# Substitutions in an antibody Fv against a RelE/ParE family toxin

The target is a bacterial type II toxin-antitoxin system RelE/ParE family toxin.

Target sequence: MSYSLRIKGSAVKALRRIPKTDRVRLIEAIDRLAAEPAAGGVLKGEFQGLRRLRVGSYRIIYEVDQGELTILVVRIGHRKDVYR

Starting Fv, numbered sequentially along the heavy (H:) and light (L:) chains: VH: QVQLVQSGAEVKKPGASVKVSCKASGYTFTGDNDSWVRQAPGQGIEWMGWINPNNGNTNYAQKVQGRVTMTTDRSTSTAYMDLRSLRSDDTAVYYCARVQLQRYSDDNYSYYYEVWGQGTTVTVSS VL: DVVMTQSPLSLPVTLGQPASISCRSSQSVDFLGLFDLLNWFQQRPGQSPRRLIYKAEIRDSGVPDRFSGSGSGTDFTLKISRVEAEDVGFYYCMQSFQDPFTFGGGTKVEIK

Backbone model:
Amino acid sequence: MSYSLRIKGSAVKALRRIPKTDRVRLIEAIDRLAAEPAAGGVLKGEFQGLRRLRVGSYRIIYEVDQGELTILVVRIGHRKDVYR
Amino acid sequence: QVQLVQSGAEVKKPGASVKVSCKASGYTFTGDNDSWVRQAPGQGIEWMGWINPNNGNTNYAQKVQGRVTMTTDRSTSTAYMDLRSLRSDDTAVYYCARVQLQRYSDDNYSYYYEVWGQGTTVTVSS
Amino acid sequence: DVVMTQSPLSLPVTLGQPASISCRSSQSVDFLGLFDLLNWFQQRPGQSPRRLIYKAEIRDSGVPDRFSGSGSGTDFTLKISRVEAEDVGFYYCMQSFQDPFTFGGGTKVEIK
């Protein structure tokens, strides 16, 4: 099963600032989400309804819409910064 | 995995028509254009056109304009390419593809993906 | 339309030696500074095209690591580090940056 992927402009900005070797790994991880939307763990609290995928020291925060078969990448950042 | 499964090979006479189907499994039409290309024996790949499943808009290559109709059925996730008035130079393998071109959507971007059908051989001979 | 220009058109290669194929686009295919929307396809004799590389440098699933892509903006290269007999066939670049997506003219790789 494959989902359509979308990405917020703020996450694009974050990816652009990440060193290329890490950026390529993050892009590959995002691409895999289309086939494995549940790969990231469920988040709680103020991020309820979102999921987190770990890629080295980086985190991809994303939302899965099962009704629209859509994944929205909401945030990308270093683990110590991404939750702010 | 997402697959595009096309209908089987066809042998046609000049002047006939052919309708090729392209069904997506594990994937719903979500605004992605369904594109069609073909490859004649010993030739490069030639773009034929696309259809937007949301609004029905089409864009056809000049070479097939007036002879081709592309349609979609959202309920079955199937796209169709109907090529009429067949000629011997329409002999080719026909492929469908879903290629999401990168586009802005408000403060969101469509993130790229690409998938191809297995091809449908159409032979036109007298 | 974006014009894709491949060279060489024919590439005879000795088994075990490297091969290199060039593709140039008439305009940039860079997506937001993140990656280039440039694909490489392989077509073995009598078979359907198979995607080898997408986003200019990412190998598709199951593609041997002797295939690599590089380049940015308008200039792109596909390399085969050590050509094997099964690598014979046609190779095409394709841009998926804008409608209509367009292909290069192809490069025939053959064993000399």

All structures and binding outcomes here are computational predictions, and none comes from an assay.

## The heavy-chain loops and CDR-L3

Trial 1, H:Asp107Asn in CDR-H3, is computed to be neutral, and the starting design remains the incumbent. The amide keeps the backbone hydrogen bond to target Gly9 but gives up the salt bridge to target Lys8, which suggests that this charge pair contributes little.

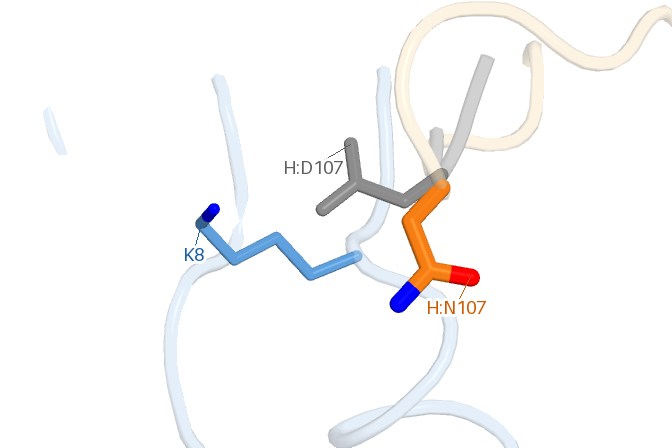
H:Asp107Asn beside target Lys8, with the old side chain gray, the new one orange and the target blue. The close-ups each come from a single predicted structure, whose polar contacts are dashed; only those that persist from model to model count as bonds in the text.

Trial 2, H:Gly31Thr/H:Gln102Thr/H:Arg103Tyr, is computed to be favorable and becomes the incumbent. None of the replaced residues has a steady target contact. Now H:Thr31 in CDR-H1 grazes target Ser4 and H:Tyr103 in CDR-H3 grazes target Arg6, while H:Thr102 remains unengaged. Removing a positive charge near that arginine may help, but the three effects cannot be separated.

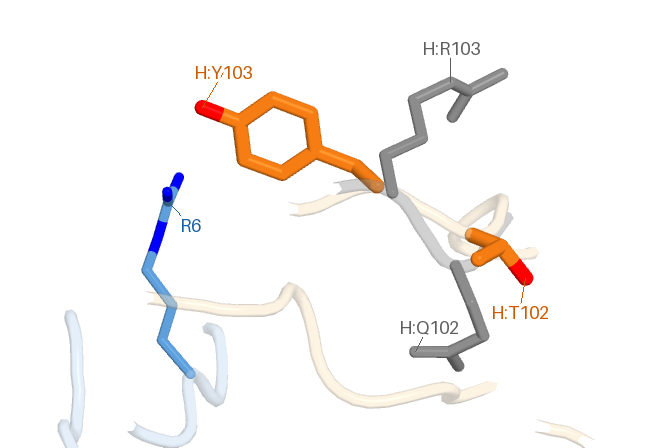
H:Arg103Tyr and H:Gln102Thr, with target Arg6.

In trial 3, H:Tyr104Leu is computed to be strongly unfavorable and is dropped. This CDR-H3 tyrosine has no persistent target contact in the incumbent, yet the leucine variant cannot be placed reliably on the target. The contacts do not explain the loss.

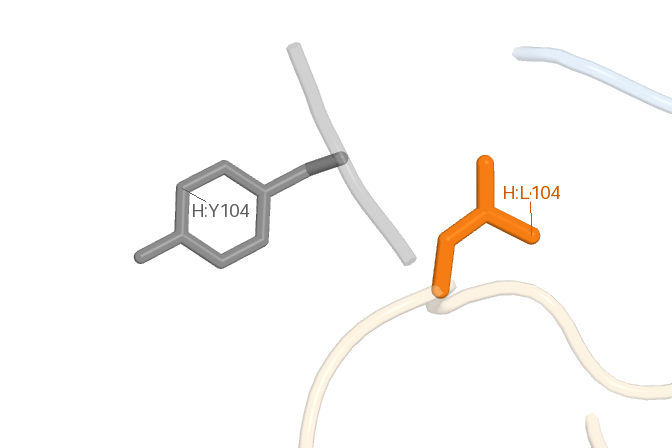
H:Tyr104Leu, with the variant laid onto the incumbent's pose.

Trial 4 makes L:Ser96Thr in CDR-L3, which is computed to be favorable and is carried forward. Neither residue contacts the target steadily, but the pose shifts. Backbone hydrogen bonds from H:Asp107 to target Gly9 and from H:Tyr109 to target Ile7 disappear. Instead, H:Tyr103 pairs its backbone with target Leu5 and Ile7, and H:Thr102 rests against target Leu5. The added methyl group seems to act indirectly, favoring a different stretch of CDR-H3 as the partner of the target's strand.

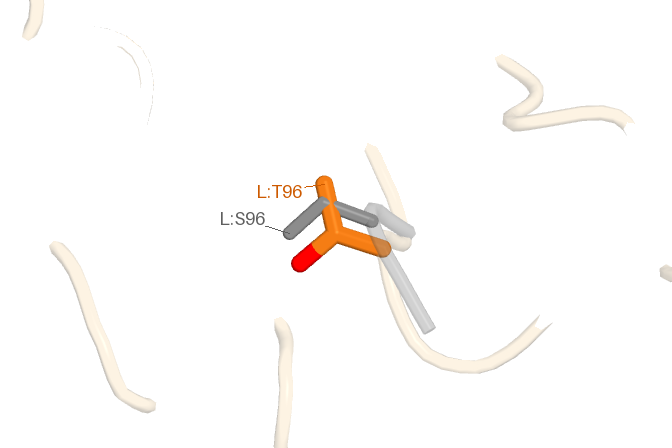
L:Ser96Thr, with no target residue near enough to draw.

## CDR-H3 along the target strand

Trial 5, H:Tyr103Glu/L:Ile58Tyr, is computed to be strongly unfavorable and is discarded. In the incumbent, H:Tyr103 pairs with the strand and lies against target Arg6, while L:Ile58 in CDR-L2 meets the helical target residues Val24 and Glu28. The variant has no dependable pose. Glutamate could in principle pair with the arginine, but losing the aromatic surface, crowding the helix with a larger residue, or both may outweigh that.

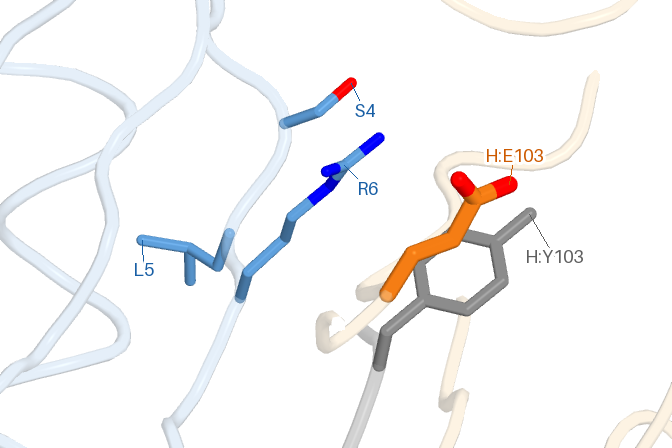
H:Tyr103Glu, with target Ser4, Leu5 and Arg6.

H:Thr102Ile/H:Tyr104His/H:Tyr112Val, in trial 6, is computed to be unfavorable by a wide margin, so the incumbent stands. Beforehand, H:Thr102 contacts target Leu5, H:Tyr104 covers target Ile7 and Val12, and H:Tyr112 brushes target Asp31. None of the replacements holds a contact. The pose moves, breaking the backbone bond between H:Ser105 and target Ile7 and parting L:Leu34 from target Arg16 and Arg23. The smaller, more polar histidine may suit the hydrophobic patch poorly, although it is not tested alone.

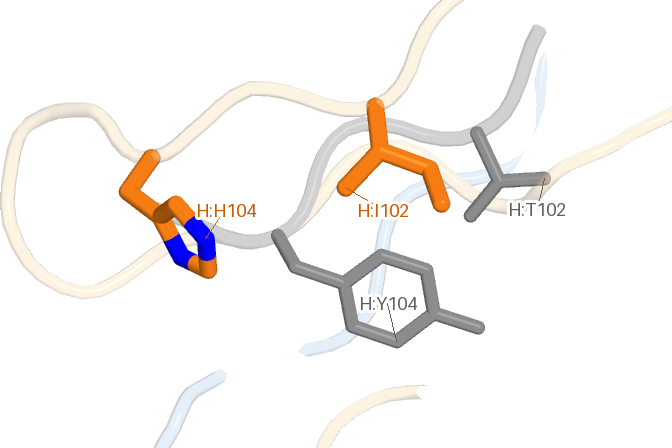
H:Tyr104His and H:Thr102Ile, with the incumbent laid onto the new pose.

Trial 7 combines H:Thr28Gly/H:Thr102Met/H:Tyr112Lys, is computed to be strongly unfavorable, and is not kept. Position H:28 in CDR-H1 has no steady contact either way, while the other two lose target Leu5 and Asp31, respectively. H:Tyr103 leaves the strand, and the earlier backbone bonds through H:Asp107 and H:Tyr109 return. This reversal plausibly underlies the loss, but the trial does not show which substitution causes it.

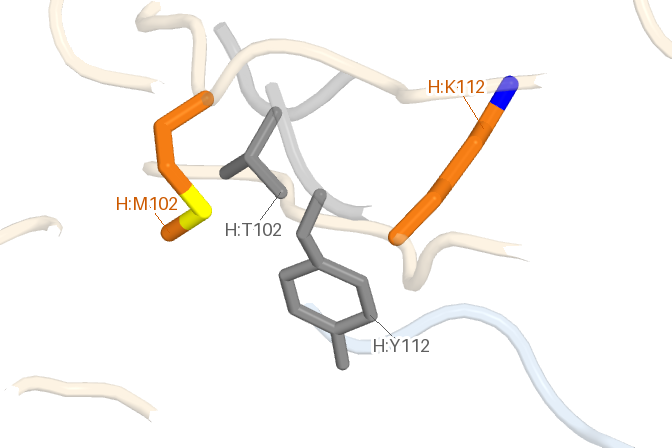
H:Thr102Met and H:Tyr112Lys, with the incumbent superposed on the new pose.

In trial 8, H:Leu101Tyr/H:Tyr103Thr/L:Gly33Ser is computed to be highly unfavorable and is set aside. Position H:101 loses its light touch on target Leu5, and H:Thr103 keeps none of the tyrosine's strand contacts. As the pose shifts, H:Thr102 and H:Tyr104 also lose their packing. In CDR-L1, L:Ser33 grazes target Arg16 and Arg23 just as glycine does, so the heavy-chain substitutions are the likelier cause.

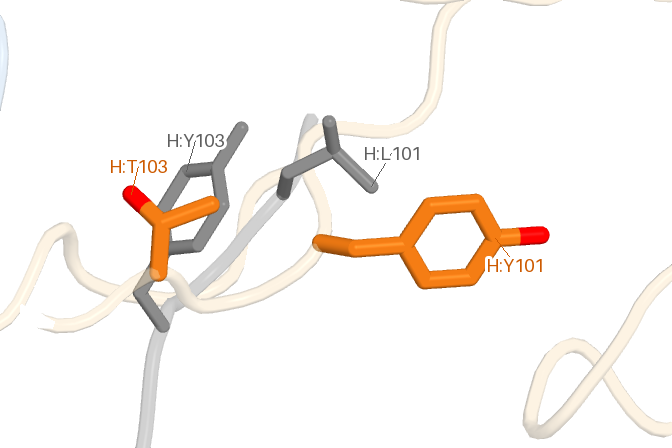
H:Tyr103Thr and H:Leu101Tyr, with the incumbent laid onto the new pose.

Trial 9, H:Ser105Trp, is computed to be strongly unfavorable, leaving the incumbent in place. Serine forms a backbone hydrogen bond with target Ile7, whereas tryptophan leans on target Gly9. In the shifted pose, H:Tyr103 loses its own bond to target Ile7, and H:Tyr104 leaves target Val12. The indole appears too bulky to let the loop lie close along the strand.

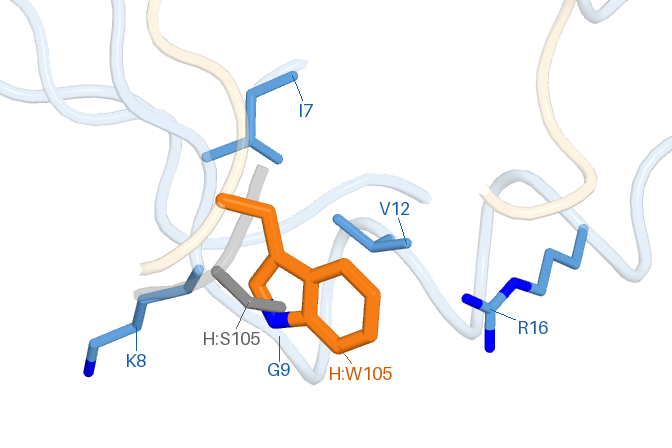
H:Ser105Trp, with target Ile7, Lys8, Gly9, Val12 and Arg16.

The pair in trial 10, H:Ser105Trp/L:Phe35Gly, is computed to be strongly unfavorable and is dropped. It repeats the tryptophan and removes the CDR-L1 ring that sits against target Ile27, and no reliable pose emerges. Because tryptophan alone causes a large loss, the cost of removing the phenylalanine is unknown.

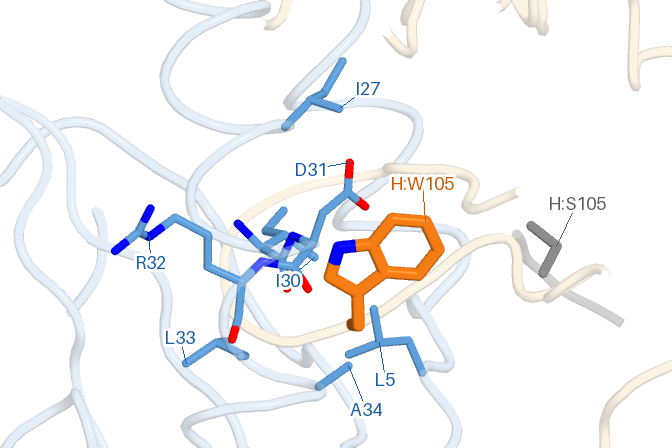
H:Ser105Trp, with the variant laid onto the incumbent's pose and target residues including Leu5, Ile27, Ile30 and Asp31.

Trial 11 isolates H:Tyr112Lys, which is computed to be strongly unfavorable and is not retained. The tyrosine only brushes target Asp31, and lysine forms no salt bridge in its place. H:Thr102 and H:Tyr103 lose their hold on the strand, and pairing reverts to H:Asp107 and H:Tyr109. The tyrosine may therefore support the loop's shape, and its replacement could by itself account for trial 7.

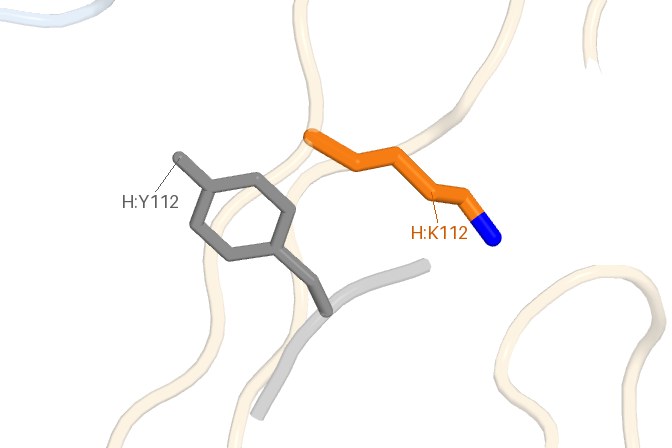
H:Tyr112Lys, with the incumbent superposed on the new pose.

H:Thr102Tyr, in trial 12, is computed to be unfavorable, so threonine stays. Contact with target Leu5 is lost, along with the backbone bonds of H:Tyr103 and the packing of H:Tyr104 against target Ile7. The earlier pairing again returns. Isoleucine and methionine also miss this contact in their combined trials, consistent with a site that prefers a compact side chain.

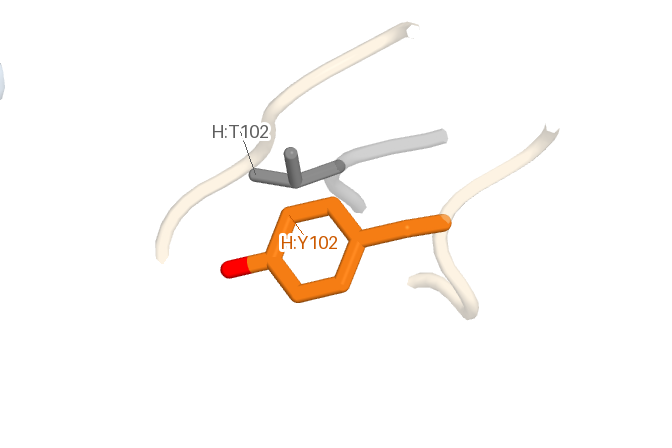
H:Thr102Tyr, with the incumbent laid onto the new pose.

Trial 13, H:Leu101Phe/H:Ser105Thr, is computed to be unfavorable and is discarded. Phenylalanine loses the slight contact with target Leu5, and threonine only grazes target Ile7, without serine's backbone bond. New packing between L:Leu34 and target Val12 does not compensate. Branching at H:105 may hinder the backbone's approach, though neither substitution is isolated.

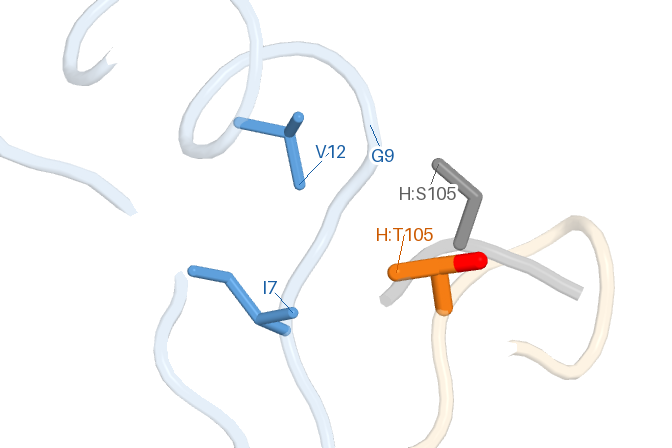
H:Ser105Thr, with target Ile7, Gly9 and Val12.

In trial 14, H:Leu101Ile/H:Ser105Gly is computed to be favorable and becomes the incumbent. Isoleucine lightly touches target Ser4 as well as Leu5, and glycine keeps the backbone bond to target Ile7, which needs no side chain. Together with the tryptophan and threonine variants, this suggests that room is scarce at H:105, but the gain may come from either substitution.

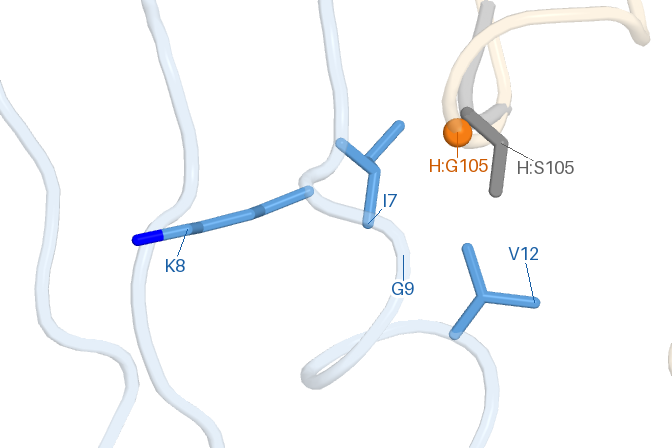
H:Ser105Gly, with target Ile7, Lys8, Gly9 and Val12.

## The light chain at the target helices

Trial 15, H:Ile101Phe/L:Asp30Leu/L:Glu57Leu, is computed to make little difference, and the incumbent is retained. H:Phe101 loses the light strand contacts, and L:30 in CDR-L1 is unengaged before and after. In CDR-L2, L:Glu57 forms a salt bridge with target Lys20 and rests against target Val24, whereas leucine only skims both. The hydrogen bond from H:Gln100 to target Ser2 also disappears. These contacts seem dispensable unless the substitutions offset one another. The tolerance of phenylalanine here points tentatively to H:Thr105 as the liability in trial 13.

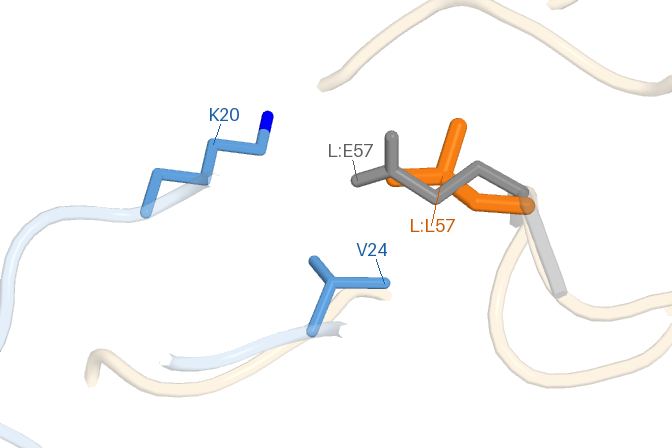
L:Glu57Leu, with target Lys20 and Val24.

## The whole interface

The best design is that of trial 14, whose predicted binding is far more favorable than that of the starting Fv. It carries H:Gly31Thr/H:Leu101Ile/H:Gln102Thr/H:Arg103Tyr/H:Ser105Gly/L:Ser96Thr, and its interface is modelled with confidence.

Final Fv: VH: QVQLVQSGAEVKKPGASVKVSCKASGYTFTTDNDSWVRQAPGQGIEWMGWINPNNGNTNYAQKVQGRVTMTTDRSTSTAYMDLRSLRSDDTAVYYCARVQITYYGDDNYSYYYEVWGQGTTVTVSS VL: DVVMTQSPLSLPVTLGQPASISCRSSQSVDFLGLFDLLNWFQQRPGQSPRRLIYKAEIRDSGVPDRFSGSGSGTDFTLKISRVEAEDVGFYYCMQTFQDPFTFGGGTKVEIK

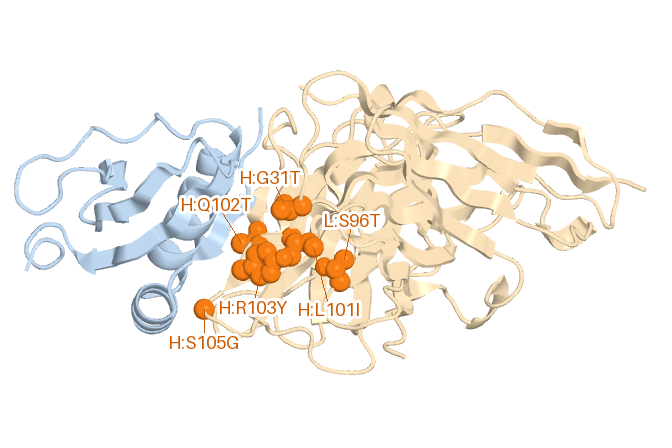
The final complex, with the target pale blue, the binder pale orange and side chains that differ from the start as orange spheres.

The predictions favor a binder whose CDR-H3 backbone pairs with target Leu5 and Ile7 through H:103 and H:105. The preferred side chains are a compact threonine at H:102 against target Leu5, tyrosine at H:103 against target Arg6, tyrosine at H:104 over target Ile7 and Val12, and glycine or serine at H:105. H:Tyr112 and L:Thr96 are also favored despite little or no direct contact, probably because they support this arrangement.

On the helices, the modelled interface places hydrophobic L:Leu34 against target Leu15 and Arg16, L:Phe35 against target Ile27, and L:Ile58 against target Val24 and Glu28. L:Tyr54 and L:Lys55 give target Asp31 a hydrogen bond and a salt bridge. None of these positions is varied alone, so their individual worth is uncertain.

The predictions disfavor bulk at H:102 or H:105 and replacement of the tyrosines at H:104 and H:112, and probably H:103. They favor preserving the strand pairing over preserving salt bridges to target Lys8 or Lys20.